User: How can a small helical binder grip a site where greasy side chains lie among charged ones? The target is a bacterial DUF2383 domain-containing protein.

Target sequence: MMQPIEEDLRADIEAIEEAYEFMLAYAAQGMSGDEAGGTGSQIREVLMRCQAAAGQLPMHLRALVDAKEVDAAGDYHAFIDIVERDAADTCVALRLILGQGAISSQLIDNLNAWSHLRSLLTDLFVMDEVLKGS

Starting binder: QSRLEVLALEWAKHIEKKLKEIEELAKERGVSPEKLAEMDRITKETLKQISELRRLAEENGGEAEKHKREIFKTLMRIQKLVNMLYEIVLSN

Predicted starting complex, target first:
Amino acid sequence: MMQPIEEDLRADIEAIEEAYEFMLAYAAQGMSGDEAGGTGSQIREVLMRCQAAAGQLPMHLRALVDAKEVDAAGDYHAFIDIVERDAADTCVALRLILGQGAISSQLIDNLNAWSHLRSLLTDLFVMDEVLKGS
Amino acid sequence: QSRLEVLALEWAKHIEKKLKEIEELAKERGVSPEKLAEMDRITKETLKQISELRRLAEENGGEAEKHKREIFKTLMRIQKLVNMLYEIVLSN
């Protein structure tokens, strides 16, 4: 039962990576808010997809670890607990940003809000490397 | 060039502009010589990472997963370094 689980995880990773890329581009564009067409109208949709993906990510990772029947599964599940915390923190930050009446480039450029997303991406890179080695 | 590679090159220009702005902010706030020396070390490392980012973005790696991941890691490293610079200046 690997292929649907792997597809779900891949979709999560892609949504999170797309959000990171989009936030970098948005921060560079000097937008005062997100009501302009094009990039401005897309920032909320991209962040909402990221929030949904982050929320589903721990479940998809646990399902993959279970399906692969790895040795020492307890260590994998303990690391996924770290992933879950980072995903939860990311979702908190995204909820705050999405709650604003305007999402300016300056708001996105605040690097403290991005630290949670970077931590989550790093977790995913680690998990991907470890699971391919198993 | 992939979309990520194009983004990386444009973003590198954005960060070089931010480094100049941070330098001006440090002058405006009268940052101590000790803090300026620390900022100089971080700025030099940031410029080194920007050079690495440009190298990665100009290679024809296409959409290979490993290539994209190296670009992401370099982008994240640069962001951490810039954040460290802001923390020094704004804590003054």

Model: It has to cover the nonpolar surface without stranding charges away from water or a partner. The target's helices present Y20, L24 and F125 alongside acidic E17, E21, D109 and D128. All structures and binding effects here are computed predictions, not experimental findings. Each candidate is built on and compared with the template, meaning the best design so far.

User: What happens to binding with L4→F and R69→K?

Model: It is predicted to get much weaker. In the template, binder L4 rests against target E21, while binder R69 lies on target F125 and forms a salt bridge with D128. The candidate has no reliable pose, and neither replacement can be blamed separately.

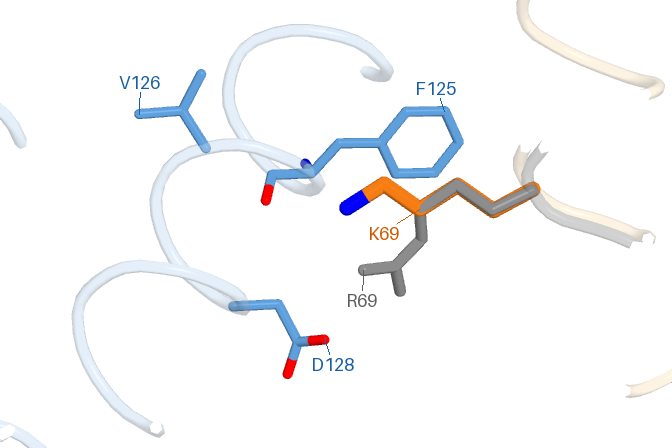
R69→K is overlaid on the template's pose, with the old side chain gray, the new one orange, and target F125, V126 and D128 blue. Here and below, any dashes link polar atoms that lie close in one sampled model; the text follows the consensus of the predictions, so the two can differ.

User: Q79→F: keep or toss?

Model: Toss; modelled binding worsens sharply. Binder Q79, on helix 3, hydrogen-bonds to target Y20 and touches W114 and R118. Phenylalanine is bulkier and cannot make that bond, which may matter, though its placement is uncertain.

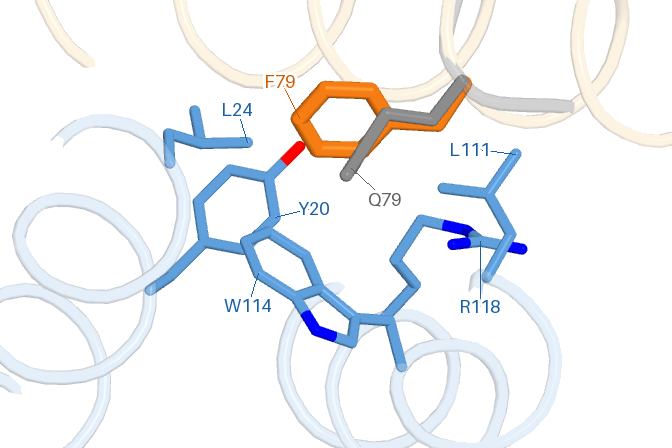
Q79→F is overlaid on the template's pose near target Y20, W114 and R118.

User: Is binding preserved with R3→F and K73→R?

Model: No, it is predicted to fall greatly. Binder R3 only grazes target E21, and binder K73 leans on target F125. With no dependable pose for the candidate, those contacts do not explain the loss.

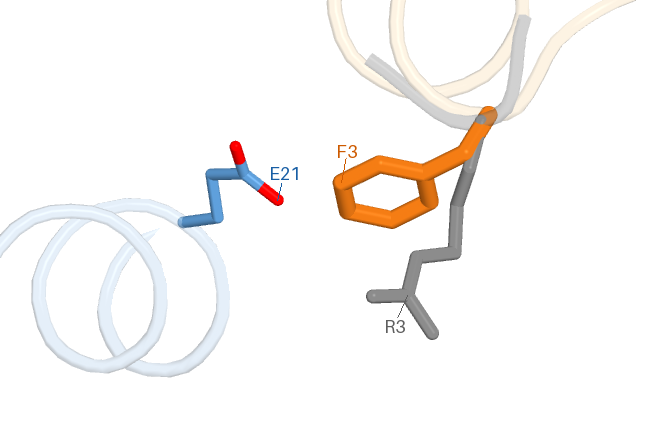
R3→F is overlaid on the template's pose beside target E21.

User: Is the Q79→Y version a better binder than the template?

Model: No, it is a poorer one in the predictions. Tyrosine can hydrogen-bond, but its large ring may fit badly where glutamine meets target Y20. The new contacts cannot be assigned with confidence.

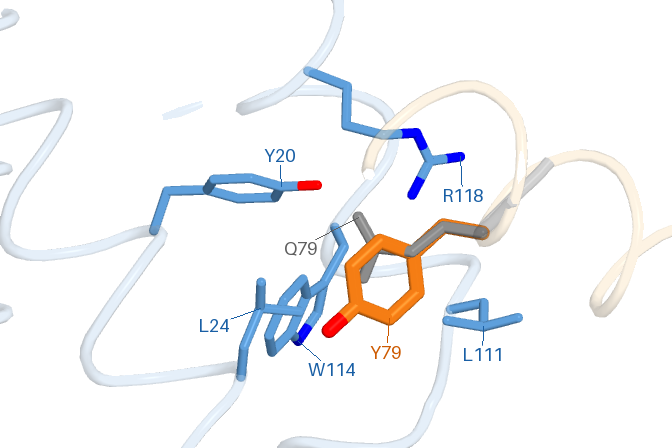
Q79→Y is overlaid on the template's pose near target Y20, W114 and R118.

User: What does H14→V do to affinity?

Model: It greatly reduces predicted affinity. Binder H14, on helix 1, sits against target A28. Short, branched valine may fail to reach that surface, and it suits helices less well, but no trustworthy pose supports either explanation.

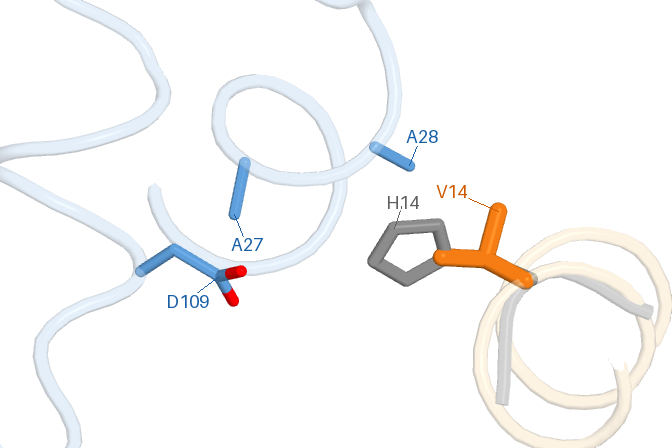
H14→V is overlaid on the template's pose near target A27, A28 and D109.

User: What happens if we go with M76→D?

Model: Computed binding gets weaker. Binder M76 nestles among target Y20, R118, L121 and F125. Aspartate's position is unresolved, but a short, charged side chain probably pays for shedding water in this largely nonpolar pocket without filling it.

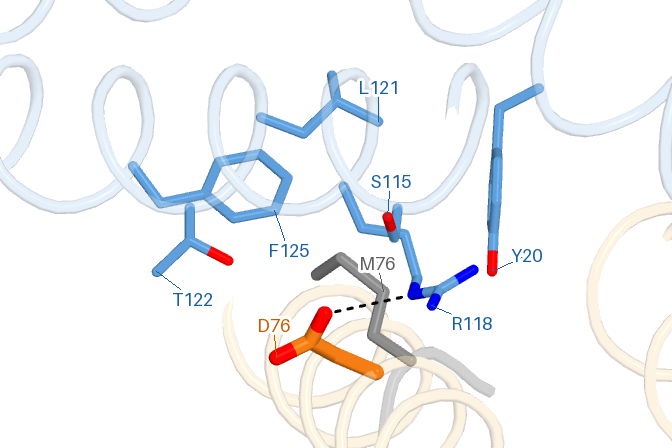
M76→D is shown with target Y20, R118, L121 and F125.

User: Keep or toss L7→A?

Model: Keep; predicted binding improves, and this becomes the template. Binder L7 presses against target E21, L24 and A25, which alanine only brushes. Over on helix 3, binder L75 and M76 lose contact with target Y20, and binder Q79 trades its hydrogen bond to that residue for contacts with target N112 and A113. Binder N83 gains a hydrogen bond to the backbone of target A113. The smaller side chain may let the binder settle differently.

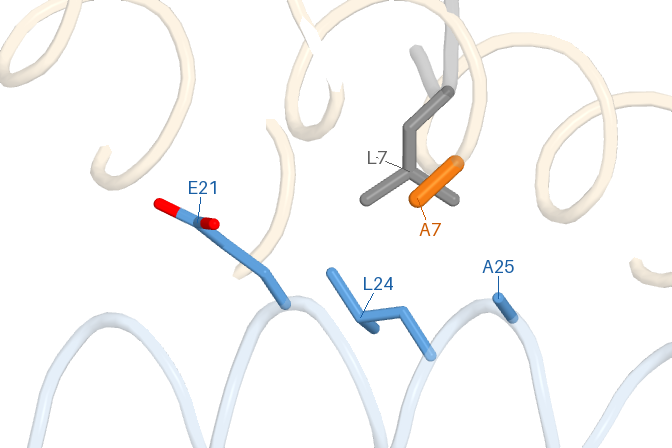
L7→A is shown with target E21, L24 and A25.

User: Does the V6→Y candidate preserve binding?

Model: Yes, modelled binding is essentially preserved. Neither side chain makes a lasting target contact from this helix 1 position, so little change makes sense. The template retains valine.

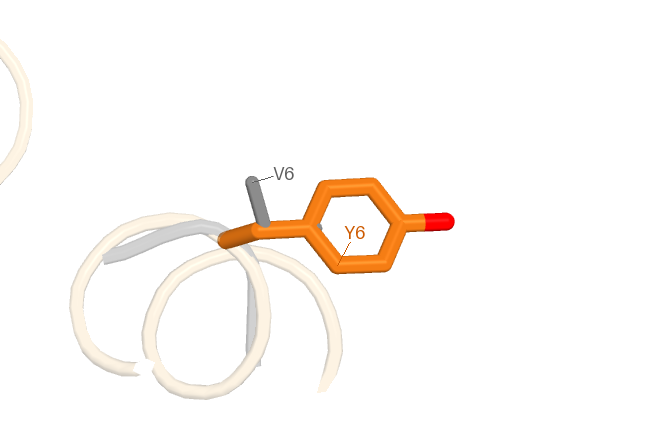
V6→Y is shown with no target residue close enough to draw.

User: Do E10→M and H14→M together make a better binder?

Model: No, the candidate is expected to bind less well. Binder E10 skims target A25 and A28, whereas M10 meets target Q29. Binder M14 still touches target A28 but loses the contact and hydrogen bond that histidine makes with target D109 in this template. That loss may contribute, though the replacements are not separated.

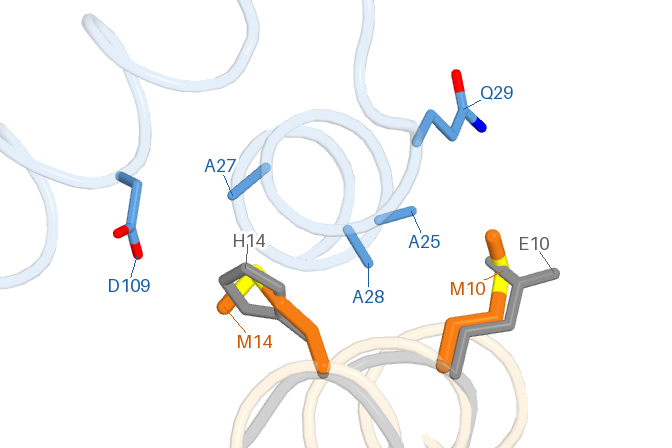
E10→M and H14→M are shown with target A25, A28, Q29 and D109.

User: How does F72→W affect affinity?

Model: It lowers computed affinity steeply. Binder F72, on helix 3, fits against target E17, Y20 and F125. Tryptophan exchanges target Y20 for L121, and binder K73 loses its contact with target F125. The larger ring seems to disturb the fit.

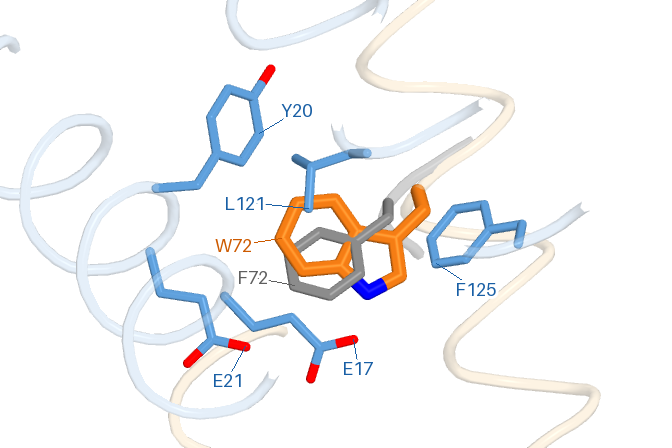
F72→W is shown with target E17, Y20, L121 and F125.

User: What becomes of binding with Q79→M?

Model: It weakens greatly in the predictions, leaving no reliable pose. Binder Q79 now lies against target N112 and A113. Methionine is flexible and of similar size, which suggests that glutamine's polar amide matters here.

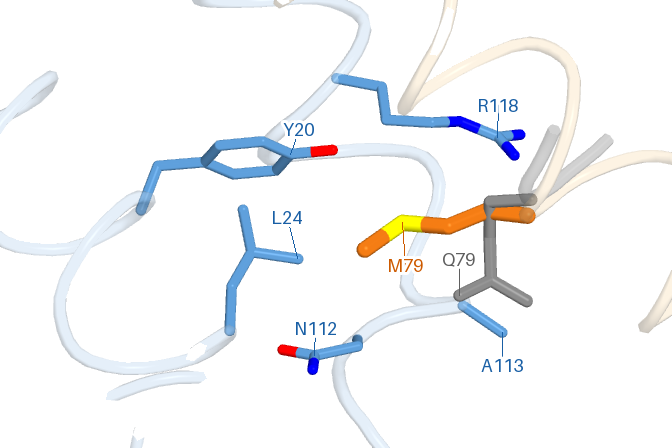
Q79→M is shown with target Y20, N112, A113 and R118.

User: H14→K with F72→L: keep or toss?

Model: Toss; predicted binding is far worse. Binder K14 replaces histidine's contacts with a salt bridge to target D109 and a hydrogen bond to the backbone of target A27. Binder L72 touches the same residues as phenylalanine. Among other shifts, binder R69 takes over from K68 in pairing with target E17. These plausible contacts do not account for the drop.

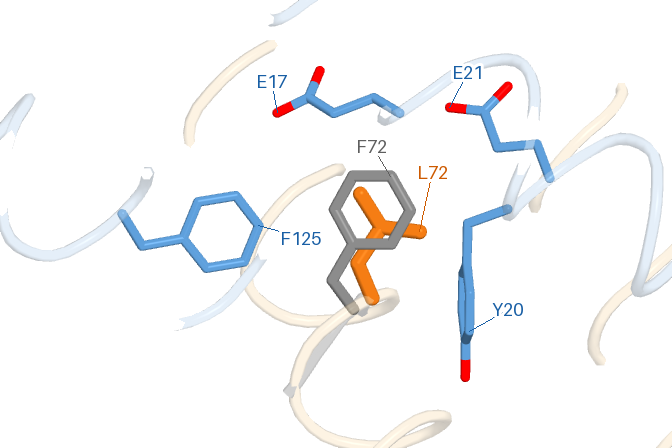
F72→L is shown with target E17, Y20, E21 and F125.

User: Is binding preserved with K18→R?

Model: No, modelled binding is greatly reduced. Either side chain forms a salt bridge from helix 1 to target D109, but in the candidate, binder Q79 loses contact with target A113. Arginine's broader charged group might shift the fit, although so small a contact change hardly explains the result.

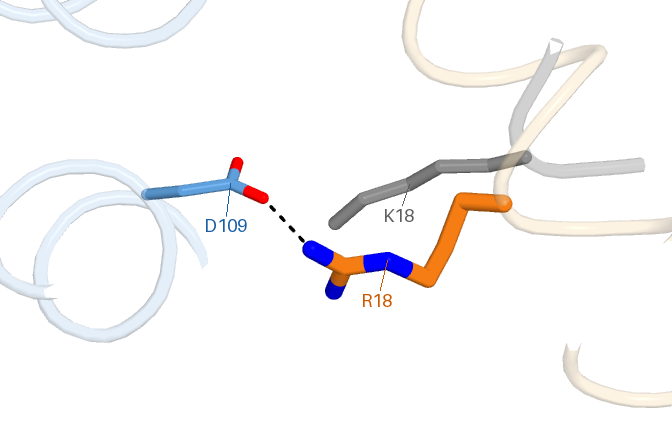
K18→R is shown with target D109.

User: Does a candidate with V6→Y and K80→E bind better than the template?

Model: Yes, it is predicted to be the better binder, and both replacements enter the template. Binder Y6 now just reaches target A25, while position 80, on helix 3, has no steady target contact before or after. Binder R69 gains a salt bridge to target E129. Since V6→Y alone changes little, the gain presumably comes from the charge reversal or from the combination.

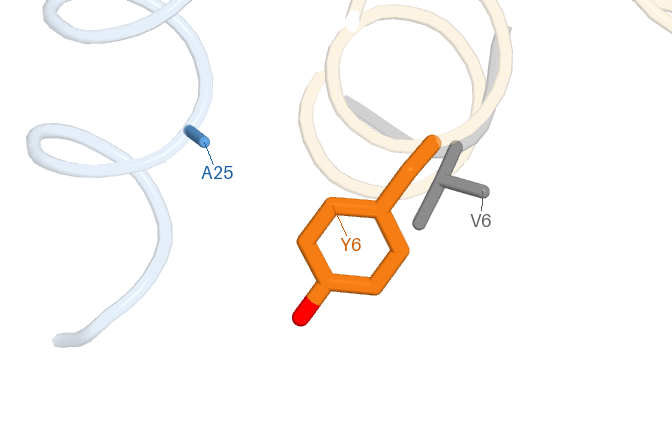
V6→Y is shown with target A25.

User: What do H14→F and L75→A do to affinity?

Model: They raise predicted affinity greatly, and this candidate becomes the template. Binder F14 gives up the hydrogen bond to target D109 but covers target A27, A28 and D109. Binder L75 rests on target L24, whereas A75 only grazes target Y20 and L24. The backbone of binder L4 gains a hydrogen bond to target E21, and binder A7 settles onto target A25, although binder E65 nears the like charge of target E21. A broad ring and a trimmed side chain may seat the helices better, but neither earns the credit alone.

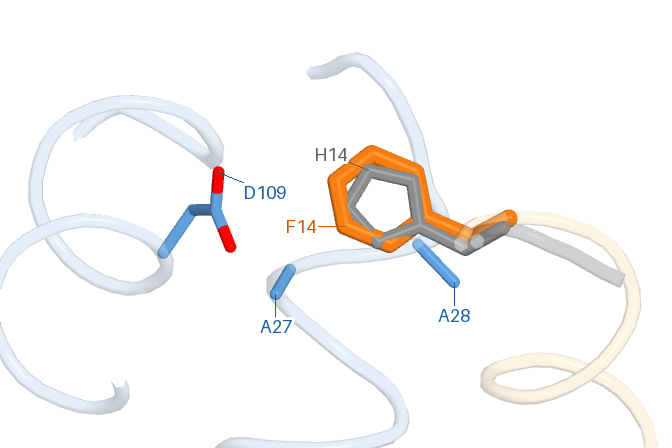
H14→F is shown with target A27, A28 and D109.

User: What happens to binding with Q79→L?

Model: It is expected to get far weaker. Binder Q79 contacts target N112, A113 and R118, and nonpolar, branched leucine probably suits these partly polar surroundings poorly. The candidate's pose is uncertain.

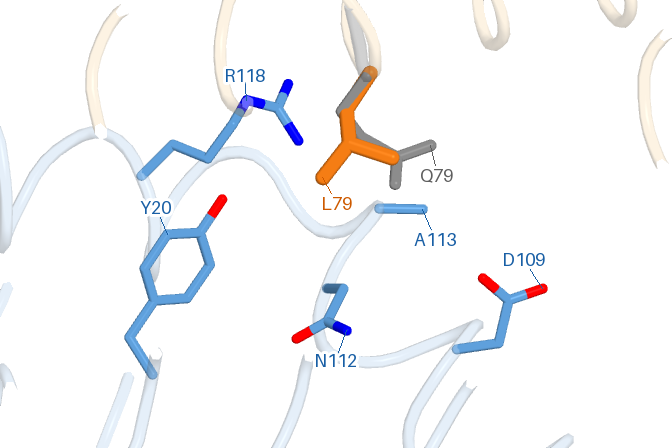
Q79→L is overlaid on the template's pose near target N112, A113 and R118.

User: Keep or toss W11→Y with F72→Y?

Model: Toss; computed binding worsens. Binder Y11 retains tryptophan's contact with target L24, and binder Y72 keeps phenylalanine's neighbours while adding a hydrogen bond to target E21. However, that glutamate loses its hydrogen bond to the backbone of binder L4 and its contact with binder A7. The new hydroxyl may compete with helix 1 for it, though either replacement could be responsible.

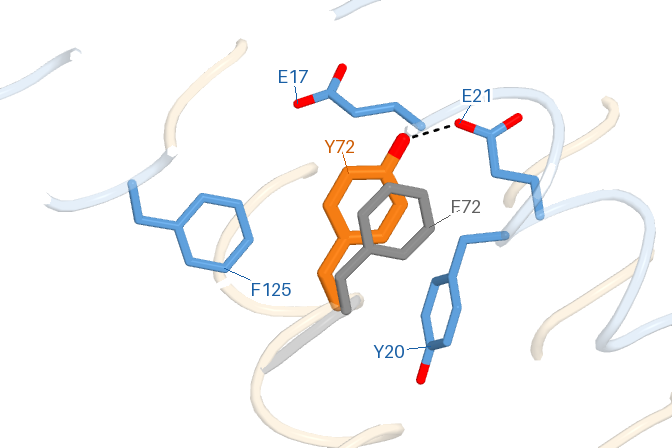
F72→Y is shown with target E17, Y20, E21 and F125.

User: Is binding preserved with F14→K and F72→V?

Model: No, it is predicted to drop sharply. Binder K14 hydrogen-bonds to the backbone of target A27 but gives up the ring's packing. Binder V72 keeps target Y20 and E21 while losing E17 and F125, and binder L4 loses its hydrogen bond to target E21. Reduced coverage at both positions is a likely cause.

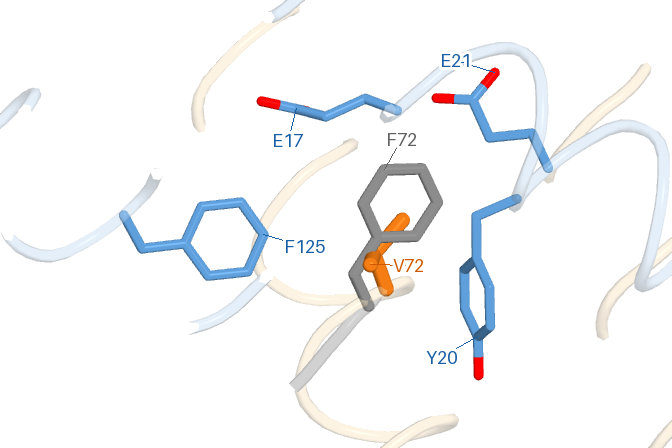
F72→V is shown with target E17, Y20, E21 and F125.

User: Which design ranks highest overall, and what does this target want from a binder?

Model: The best carries V6→Y, L7→A, H14→F, L75→A and K80→E. It is predicted to bind far better than the start, with a confidently modelled interface.

Its sequence: QSRLEYAALEWAKFIEKKLKEIEELAKERGVSPEKLAEMDRITKETLKQISELRRLAEENGGEAEKHKREIFKTAMRIQELVNMLYEIVLSN

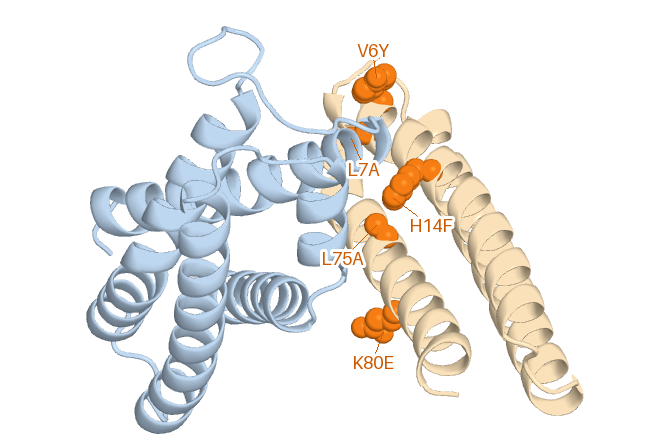
The whole final complex shows the target in pale blue and the binder in pale orange, with side chains that differ from the start as orange spheres.

The predictions favor a nonpolar core in which binder F72 and M76 cover target Y20 and F125, binder W11 meets target L24, and binder F14 lies over target A27 and A28. They favor small alanine at binder position 7 and, together with F14, at 75. Binder Y6 and E80 are favored as a pair despite little direct contact.

Around that core, the favored side chains are polar. Binder K18 pairs with target D109, binder K68 and R69 with target E17, and R69 also with target D128. Binder Q79 sits against target N112, A113 and R118, while binder N83 hydrogen-bonds to the backbone of target A113.

On the binder, the predictions argue against aromatic or greasy replacements for Q79, aspartate at 76, valine at 14, arginine at 18 and tryptophan at 72. Other departures from F72 also fare poorly, though only paired candidates test them. An added hydrogen bond or salt bridge does not ensure better predicted binding, so weigh each against the fit of both helices.